# Fitting a minibinder to an HD domain-containing protein from Slackia

The target, an HD domain-containing protein from Slackia, or possibly one domain of it: MPAVDAIRRHPDFVDHMKRIHRAELSREFCCHGIDHLLDVARIAYIRVLERKMPFRKETVYAAALLHDLGKAEQYEHGEPHEVAGARVATNILMDIDGFSALEKTAIVAAVAQHRCFADDASPLGKLLYEADKVSRPCYACVARERCDWLPEKMNVGIKI

The starting minibinder, 94 residues long: MLRSYVSKNKKAKKFMKKLAKKFEESEILKDMDFVAQAPPVGEKGRVILAFFNDDNGAGIPFVKSFSKLSDEDIDEFVDKVIDALEEAVKKKKQ

Here is the predicted structure of the unmutated complex.
Amino acid sequence: MPAVDAIRRHPDFVDHMKRIHRAELSREFCCHGIDHLLDVARIAYIRVLERKMPFRKETVYAAALLHDLGKAEQYEHGEPHEVAGARVATNILMDIDGFSALEKTAIVAAVAQHRCFADDASPLGKLLYEADKVSRPCYACVARERCDWLPEKMNVGIKI
Amino acid sequence: MLRSYVSKNKKAKKFMKKLAKKFEESEILKDMDFVAQAPPVGEKGRVILAFFNDDNGAGIPFVKSFSKLSDEDIDEFVDKVIDALEEAVKKKKQ
Repeated sequence: MPAVDAIRRHPDFVDHMKRIHRAELSREFCCHGIDHLLDVARIAYIRVLERKMPFRKETVYAAALLHDLGKAEQYEHGEPHEVAGARVATNILMDIDGFSALEKTAIVAAVAQHRCFADDASPLGKLLYEADKVSRPCYACVARERCDWLPEKMNVGIKI
Repeated sequence: MLRSYVSKNKKAKKFMKKLAKKFEESEILKDMDFVAQAPPVGEKGRVILAFFNDDNGAGIPFVKSFSKLSDEDIDEFVDKVIDALEEAVKKKKQ
């Protein structure tokens, strides 16, 4: 996926991922590295295929790769990462060929909405939110007893 | 031309209608194709506005809460967005 590879190589993507990694050095689980982003992408796209949703693979992967970049600003100055992430995603997508303007606006909207369950969130935003939640490996987490998630939100089994 | 996909928030809809009108009046923007979305985010009445243009690759995000804005506040924000879009387009042409 050339357009998705271009996002991953973008200087702002690389910079934000390094800043997130630095901030998470002492974090036990639920880190926001590339493995997490790709887990979200794969889960989301499996659901696209199962539900026959009208999203290109590239669009789903782009939204997933971009969705947590704002964590750098959240760790550093407390800006909500969905807000910072939407700004960062916009700046990256300006430099990326292979998406229409309509697709780029949908990706930014999904990044903005991935933290909030809202009835009027876009289909891509809801998909990203759901995939992000089920991606968390609570069933194998050594920090599970110290986790601040409510027990009913925890993934007690492997889900897609 | 400005194509937009707006949340159900009435003030956000009013903003987008006023913006589209000013967009068509701008000598810089009127002949350009922009796509914008104003999805809800977080608290009631808050949206993220993202503008993209296929021709120049110009894109600008805004975060705005409309819930307490007067009509005058909406007009002021329309002008702010128009100015930012015109500036972004000018930068790309330089």

The site is mostly helical. One target stretch presents Val83, Thr90, Leu93 and Met94; another runs from Ala101 through Thr105 and Val108 to Gln113, followed by a loop carrying Asp120. The binder lays four strands across this surface.

All structures and binding changes here are computed predictions, not measurements. Each trial applies its mutations to the running best, initially the starting binder.

## The central strands

Do p.Tyr5Phe and p.Ala50Val make the binder–target association less stable? No, the predicted association becomes more stable, and both are carried forward.

On the binder's third strand, Ala50 touches target Val108, while the branched valine also reaches Thr105, plausibly filling spare room. First-strand position 5 loses its hydroxyl but stays against target Leu102. Binder Gln37 gains a hydrogen bond to target Thr105, and binder Phe52 adds target Met94 to its neighbours. Neither mutation can be credited alone.

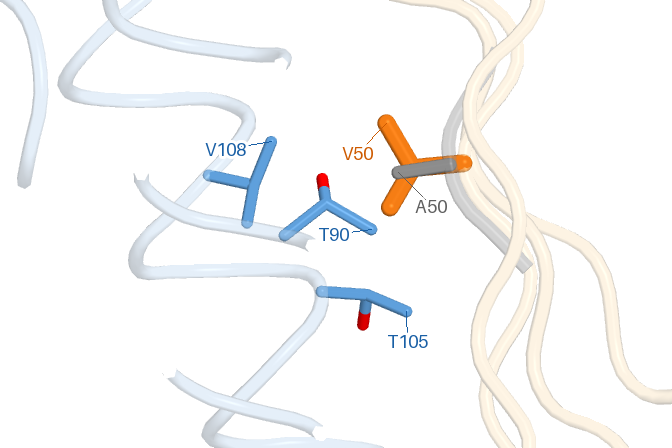
Binder p.Ala50Val, with the old side chain gray, the new one orange, and target Thr90, Thr105 and Val108 blue. Here and below, any dashes link polar atoms that lie close in one sampled model; the text counts only contacts that most of the models share.

Gain, loss or no change from p.Gly42Trp with p.Phe52Tyr? A large predicted loss, so both are discarded.

Binder Phe52, on the third strand, nestles among target Thr90, Leu93, Met94, Ala101, Lys104, Thr105 and Val108, while binder Gly42 grazes target Cys116 from a loop. The variant cannot be placed reliably. A hydroxyl in a largely nonpolar pocket or a bulky ring in the loop could be responsible.

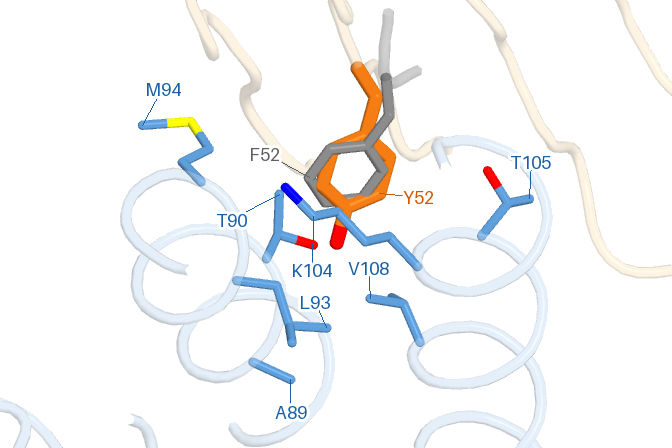
Binder p.Phe52Tyr amid target Thr90, Leu93, Met94, Lys104 and Val108.

## Around the turn between the third and fourth strands

Is it true that p.Asp54Met and p.Gly59His would leave binding unaffected? No, predicted binding drops sharply, and the running best stands.

In the binder's turn, Asp54 hydrogen-bonds to the backbone of target Ala101, which methionine's side chain cannot do in the same way. Fourth-strand Gly59 skims target Thr90 and Met94, where histidine may not fit. With no dependable model of the complex, both explanations are tentative.

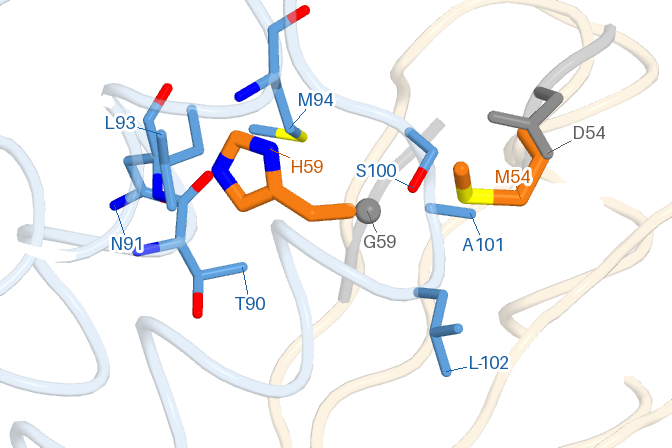
Binder p.Gly59His and p.Asp54Met, laid onto the earlier design's pose, near target Thr90, Met94 and Ala101.

How does p.Asn53Phe compare with the running best? It is predicted to underperform by far, and is dropped.

Binder Asn53, at the end of the third strand, has only glancing contact with target Ala101, and the variant's placement is uncertain. The contacts do not explain the loss; perhaps the neighbouring turn needs a small polar residue here.

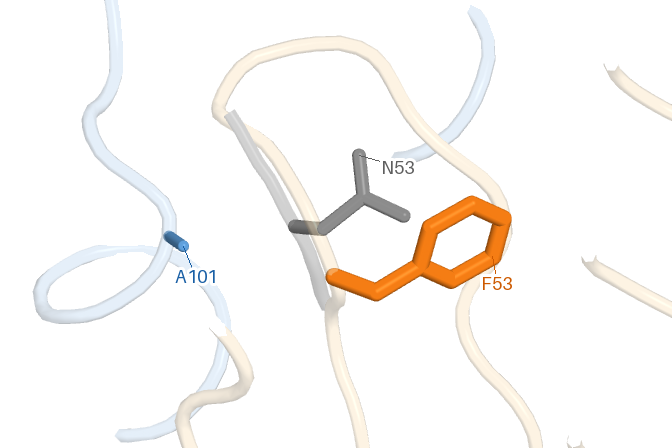
Binder p.Asn53Phe beside target Ala101.

Is p.Gly59Asp expected to increase affinity? No; a large decrease is expected, so glycine stays.

Binder Gly59 lies close to target Thr90 and Met94, and replacing it is enough to leave no convincing bound arrangement. Taken with the histidine variant, this suggests that either the available space or the strand's shape calls for glycine.

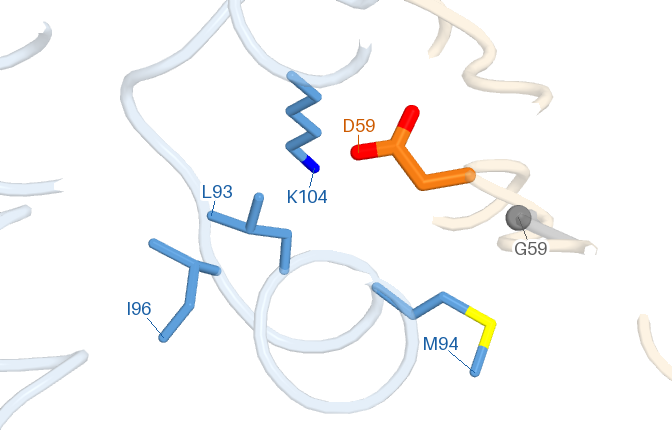
Binder p.Gly59Asp, laid onto the earlier design's pose, near target Leu93, Met94, Ile96 and Lys104.

How is binding affected by p.Ala58Glu? Negatively, according to the prediction, and alanine is retained.

This binder loop position only brushes target Met94, before and after. The contacts offer no explanation, though a charge beside that nonpolar side chain may be unwelcome.

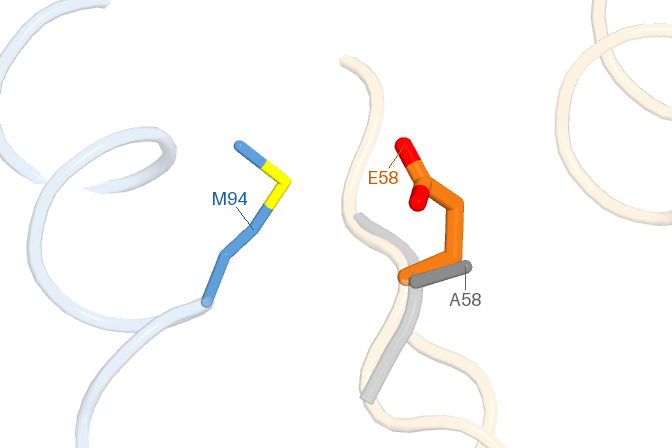
Binder p.Ala58Glu beside target Met94.

## Across the face of the sheet

Do p.Ala36Gln and p.Val50Ala make the association less stable? Yes, the modelled association becomes less stable, and neither is kept.

Binder position 36, on the second strand, hardly meets target Thr105 in either form. Alanine at 50 keeps target Val108 but gives up Thr105. Binder Gln37 also loses its hydrogen bond to that threonine, and binder Phe52 loses target Met94. A new salt bridge from binder Arg46 to target Glu82 does not compensate. This reversal of the first trial's gains supports valine, without isolating it.

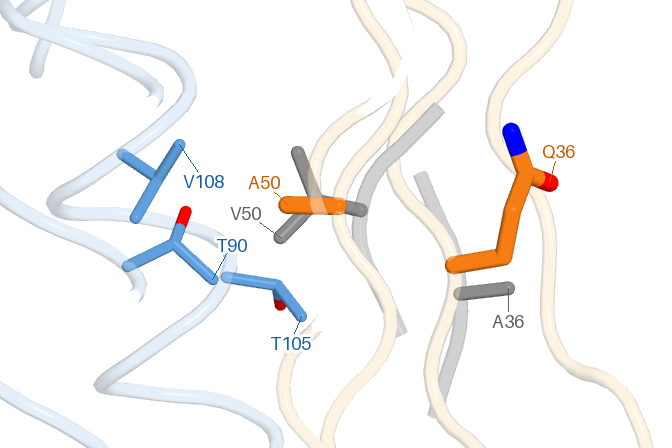
Binder p.Val50Ala and p.Ala36Gln with target Thr90, Thr105 and Val108.

Gain, loss or no change from p.Pro40Thr with p.Asn53Ile? A steep computed loss, leaving the running best in place.

Binder Pro40 ends the second strand against target Asp120, but the variant has no trustworthy pose for comparison. Both hydrophobic replacements of binder Asn53 accompany large losses, which casts suspicion there, although removing the rigid proline may contribute.

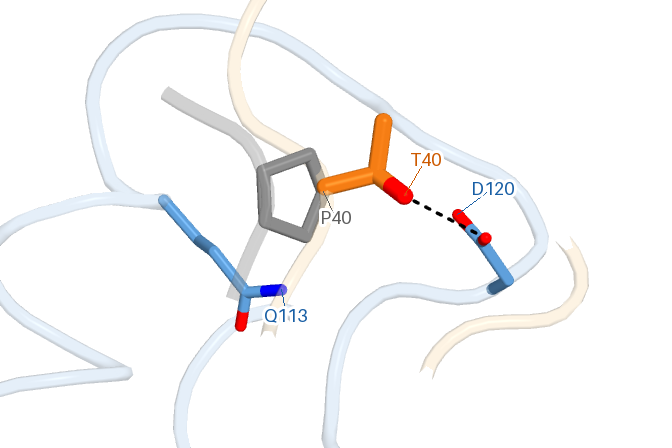
Binder p.Pro40Thr near target Gln113 and Asp120.

Is it true that p.Pro61Ser would leave binding unaffected? No, predicted binding rises greatly, and this becomes the running best.

On the binder's fourth strand, Pro61 rests against target Arg87 and Thr90. Serine gives up the arginine contact but stays against Thr90 and hydrogen-bonds to it. That polar pairing probably helps, and so may restoring the backbone NH that proline lacks and a strand normally uses.

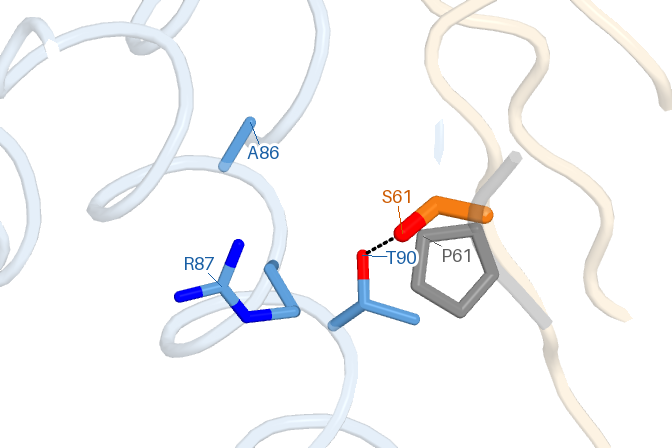
Binder p.Pro61Ser facing target Ala86, Arg87 and Thr90.

How does p.Gln37Thr with p.Phe52Asp compare with the running best? It is predicted to fall far short, and is set aside.

Binder Asp52 retains only target Ala101 and Lys104, abandoning the nonpolar Leu93, Met94 and Val108. On the second strand, the shorter Thr37 loses glutamine's hydrogen bond and packing with target Thr105. Swapping a pocket-filling ring for a small charged group is the likelier cause, but the two effects are not separated.

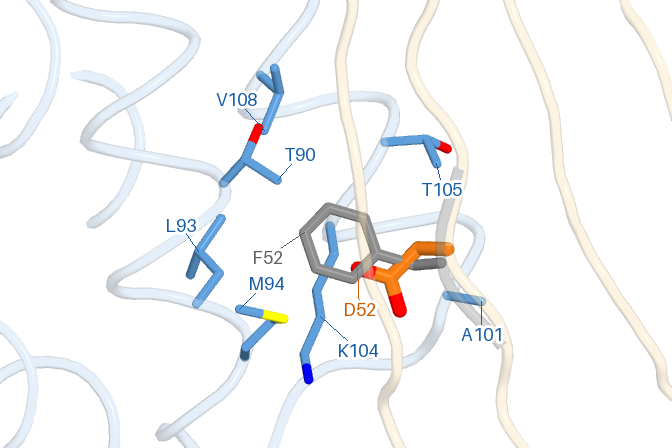
Binder p.Phe52Asp amid target Leu93, Met94, Ala101, Lys104 and Val108.

## The second strand and its surroundings

Are p.Pro40Asn and p.Gly57Lys expected to increase affinity? No; a decrease is expected, and neither goes forward.

Binder Asn40 keeps proline's contact with target Asp120, adding a hydrogen bond to it and a backbone hydrogen bond to target Gln113. In the binder's turn, Gly57 scarcely reaches the target, whereas lysine forms a salt bridge with target Asp97. Meanwhile, binder Ile48 leaves target Ala86, and binder Lys92 loses its hydrogen bond to the backbone of target Met94. The new polar links may not repay those losses or the altered backbone preferences.

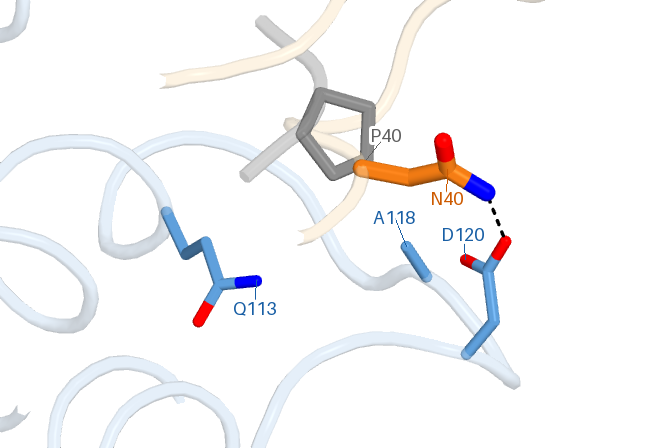
Binder p.Pro40Asn near target Gln113, Ala118 and Asp120.

How is binding affected by p.Pro39Ala with p.Val63Ile? Positively, in the prediction, and both join the running best.

Binder Ala39 largely withdraws from target Ala109 and Gln113, where proline rested, and binder Ile48 trades target Ala86 for Ala109. On the fourth strand, the larger Ile63 keeps valine's contact with target Val83. Binder Arg46 also pairs with target Glu82. The sheet may settle better with one proline fewer, or isoleucine may fit more snugly.

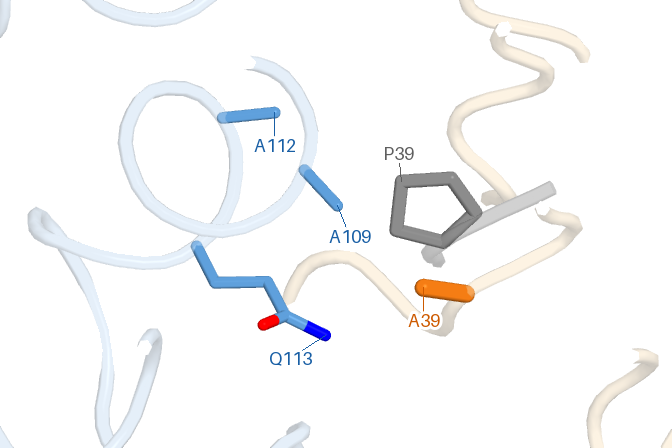
Binder p.Pro39Ala facing target Ala109, Ala112 and Gln113.

Do p.Phe23Tyr and p.Gln37Tyr make the association less stable? No, predicted stability is about the same, so the running best is unchanged.

Position 23, in the binder's first helix, makes no lasting target contact either way. Binder Tyr37 exchanges target Thr105 for Ala109 and Ser122, and binder Arg46 loses its salt bridge. The changes appear to balance.

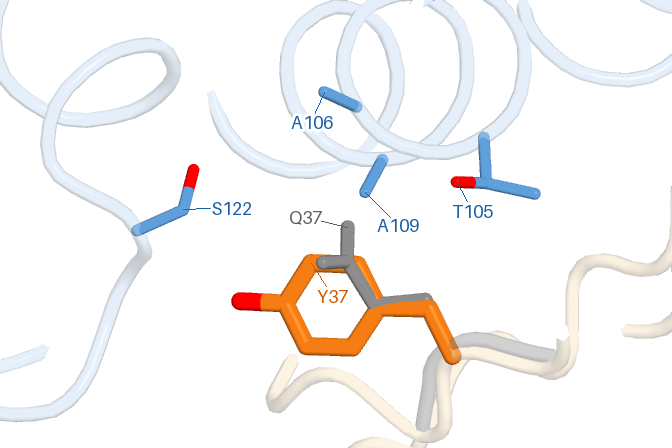
Binder p.Gln37Tyr with target Thr105, Ala106, Ala109 and Ser122.

## The sheet around target Thr90

Gain, loss or no change from p.Ile48Phe with p.Phe52Thr? A large predicted loss, and both are rejected.

On the binder's third strand, Ile48 touches target Ala109 and Ala112, while phenylalanine meets Ala86, Val108 and Ala112. Binder Thr52, like aspartate before it, holds only target Ala101 and Lys104. Since threonine is uncharged, lost nonpolar bulk is the likely common problem, and a ring at 48 apparently cannot make up for it.

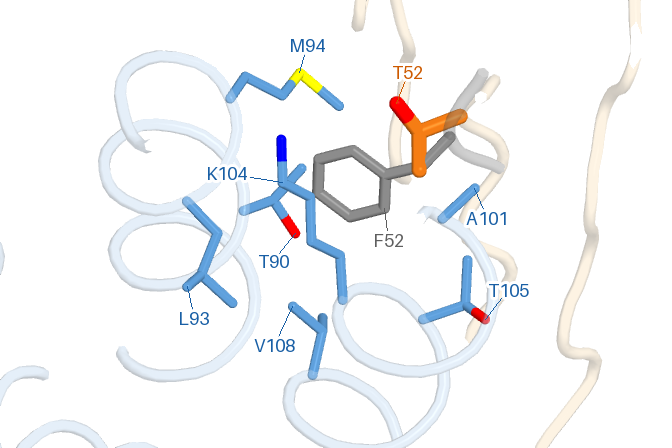
Binder p.Phe52Thr amid target Leu93, Met94, Ala101, Lys104 and Val108.

Is it true that p.Gln37Tyr and p.Ser61Pro would leave binding unaffected? No, computed binding drops, and the pair is not adopted.

Binder Tyr37 again moves from target Thr105 to Ala109 and Ser122. Binder Pro61 touches target Thr90 without serine's hydrogen bond, and new contacts from binder Pro40 to target Ala118 and Ala121 do not offset the loss. Because Tyr37 was tolerated earlier and serine helped on its own, proline is the probable cause.

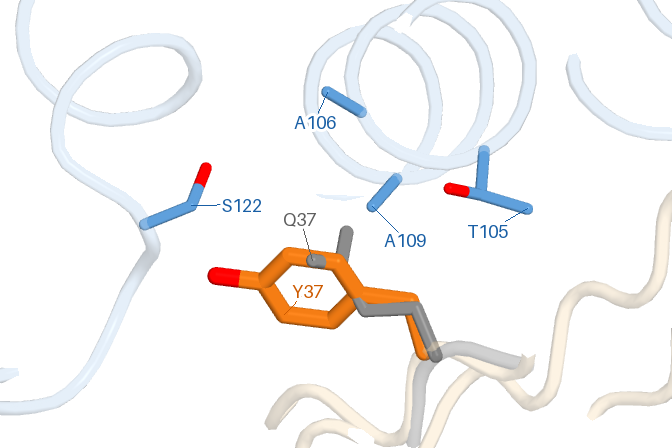
Binder p.Gln37Tyr beside target Thr105, Ala106, Ala109 and Ser122.

How does p.Ile60Asn compare with the running best? It is predicted to roughly match it, so isoleucine stays.

Either side chain at this fourth-strand position makes only marginal contact with target Thr90, which may explain the tolerance. The salt bridge between binder Arg46 and target Glu82 again disappears without evident cost.

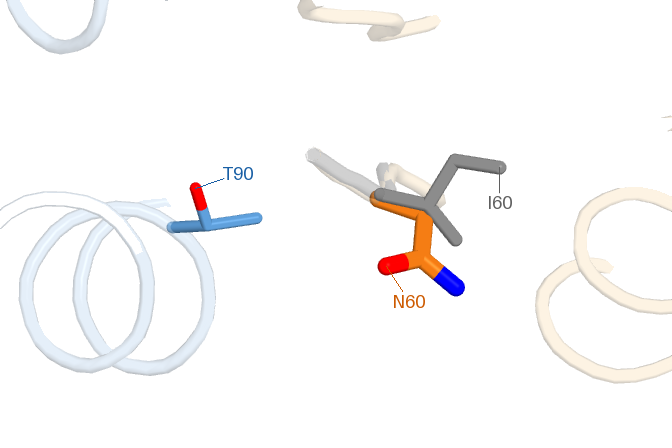
Binder p.Ile60Asn near target Thr90.

## The whole interface

The overall best design carries p.Tyr5Phe, p.Pro39Ala, p.Ala50Val, p.Pro61Ser and p.Val63Ile. It is predicted to bind far better than the start, and its interface is modelled with confidence.

Its sequence: MLRSFVSKNKKAKKFMKKLAKKFEESEILKDMDFVAQAAPVGEKGRVILVFFNDDNGAGISFIKSFSKLSDEDIDEFVDKVIDALEEAVKKKKQ

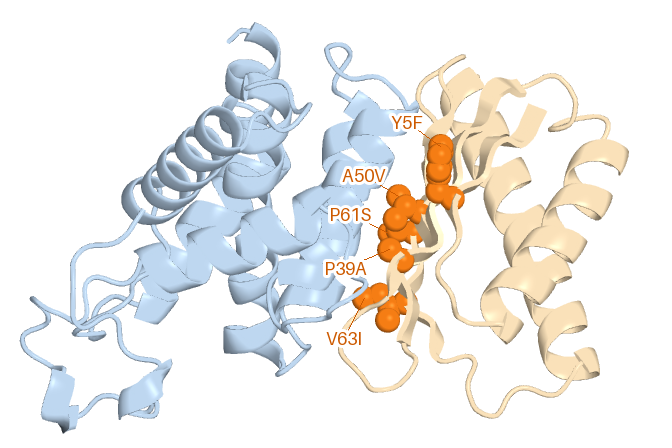
The final complex, with the target pale blue, the binder pale orange and side chains that differ from the start as orange spheres.

What does this target want from a binder? The predictions favor phenylalanine at binder position 52, filling the pocket lined by target Leu93, Met94 and Val108, and serine at 61, hydrogen-bonded to target Thr90. They also favor valine at 50 against target Thr105 and Val108, though this, like binder Phe5, Ala39 and Ile63, is supported only by paired mutations. Binder position 37 accepts glutamine or tyrosine, and 60 isoleucine or asparagine.

The predictions argue against small polar residues at 52, proline at 61, and disturbing the binder's turn from Asn53 to Gly59, where every variant tried fares worse. Extra salt bridges are no dependable gain; the favored design pairs close nonpolar packing with a few well-placed hydrogen bonds.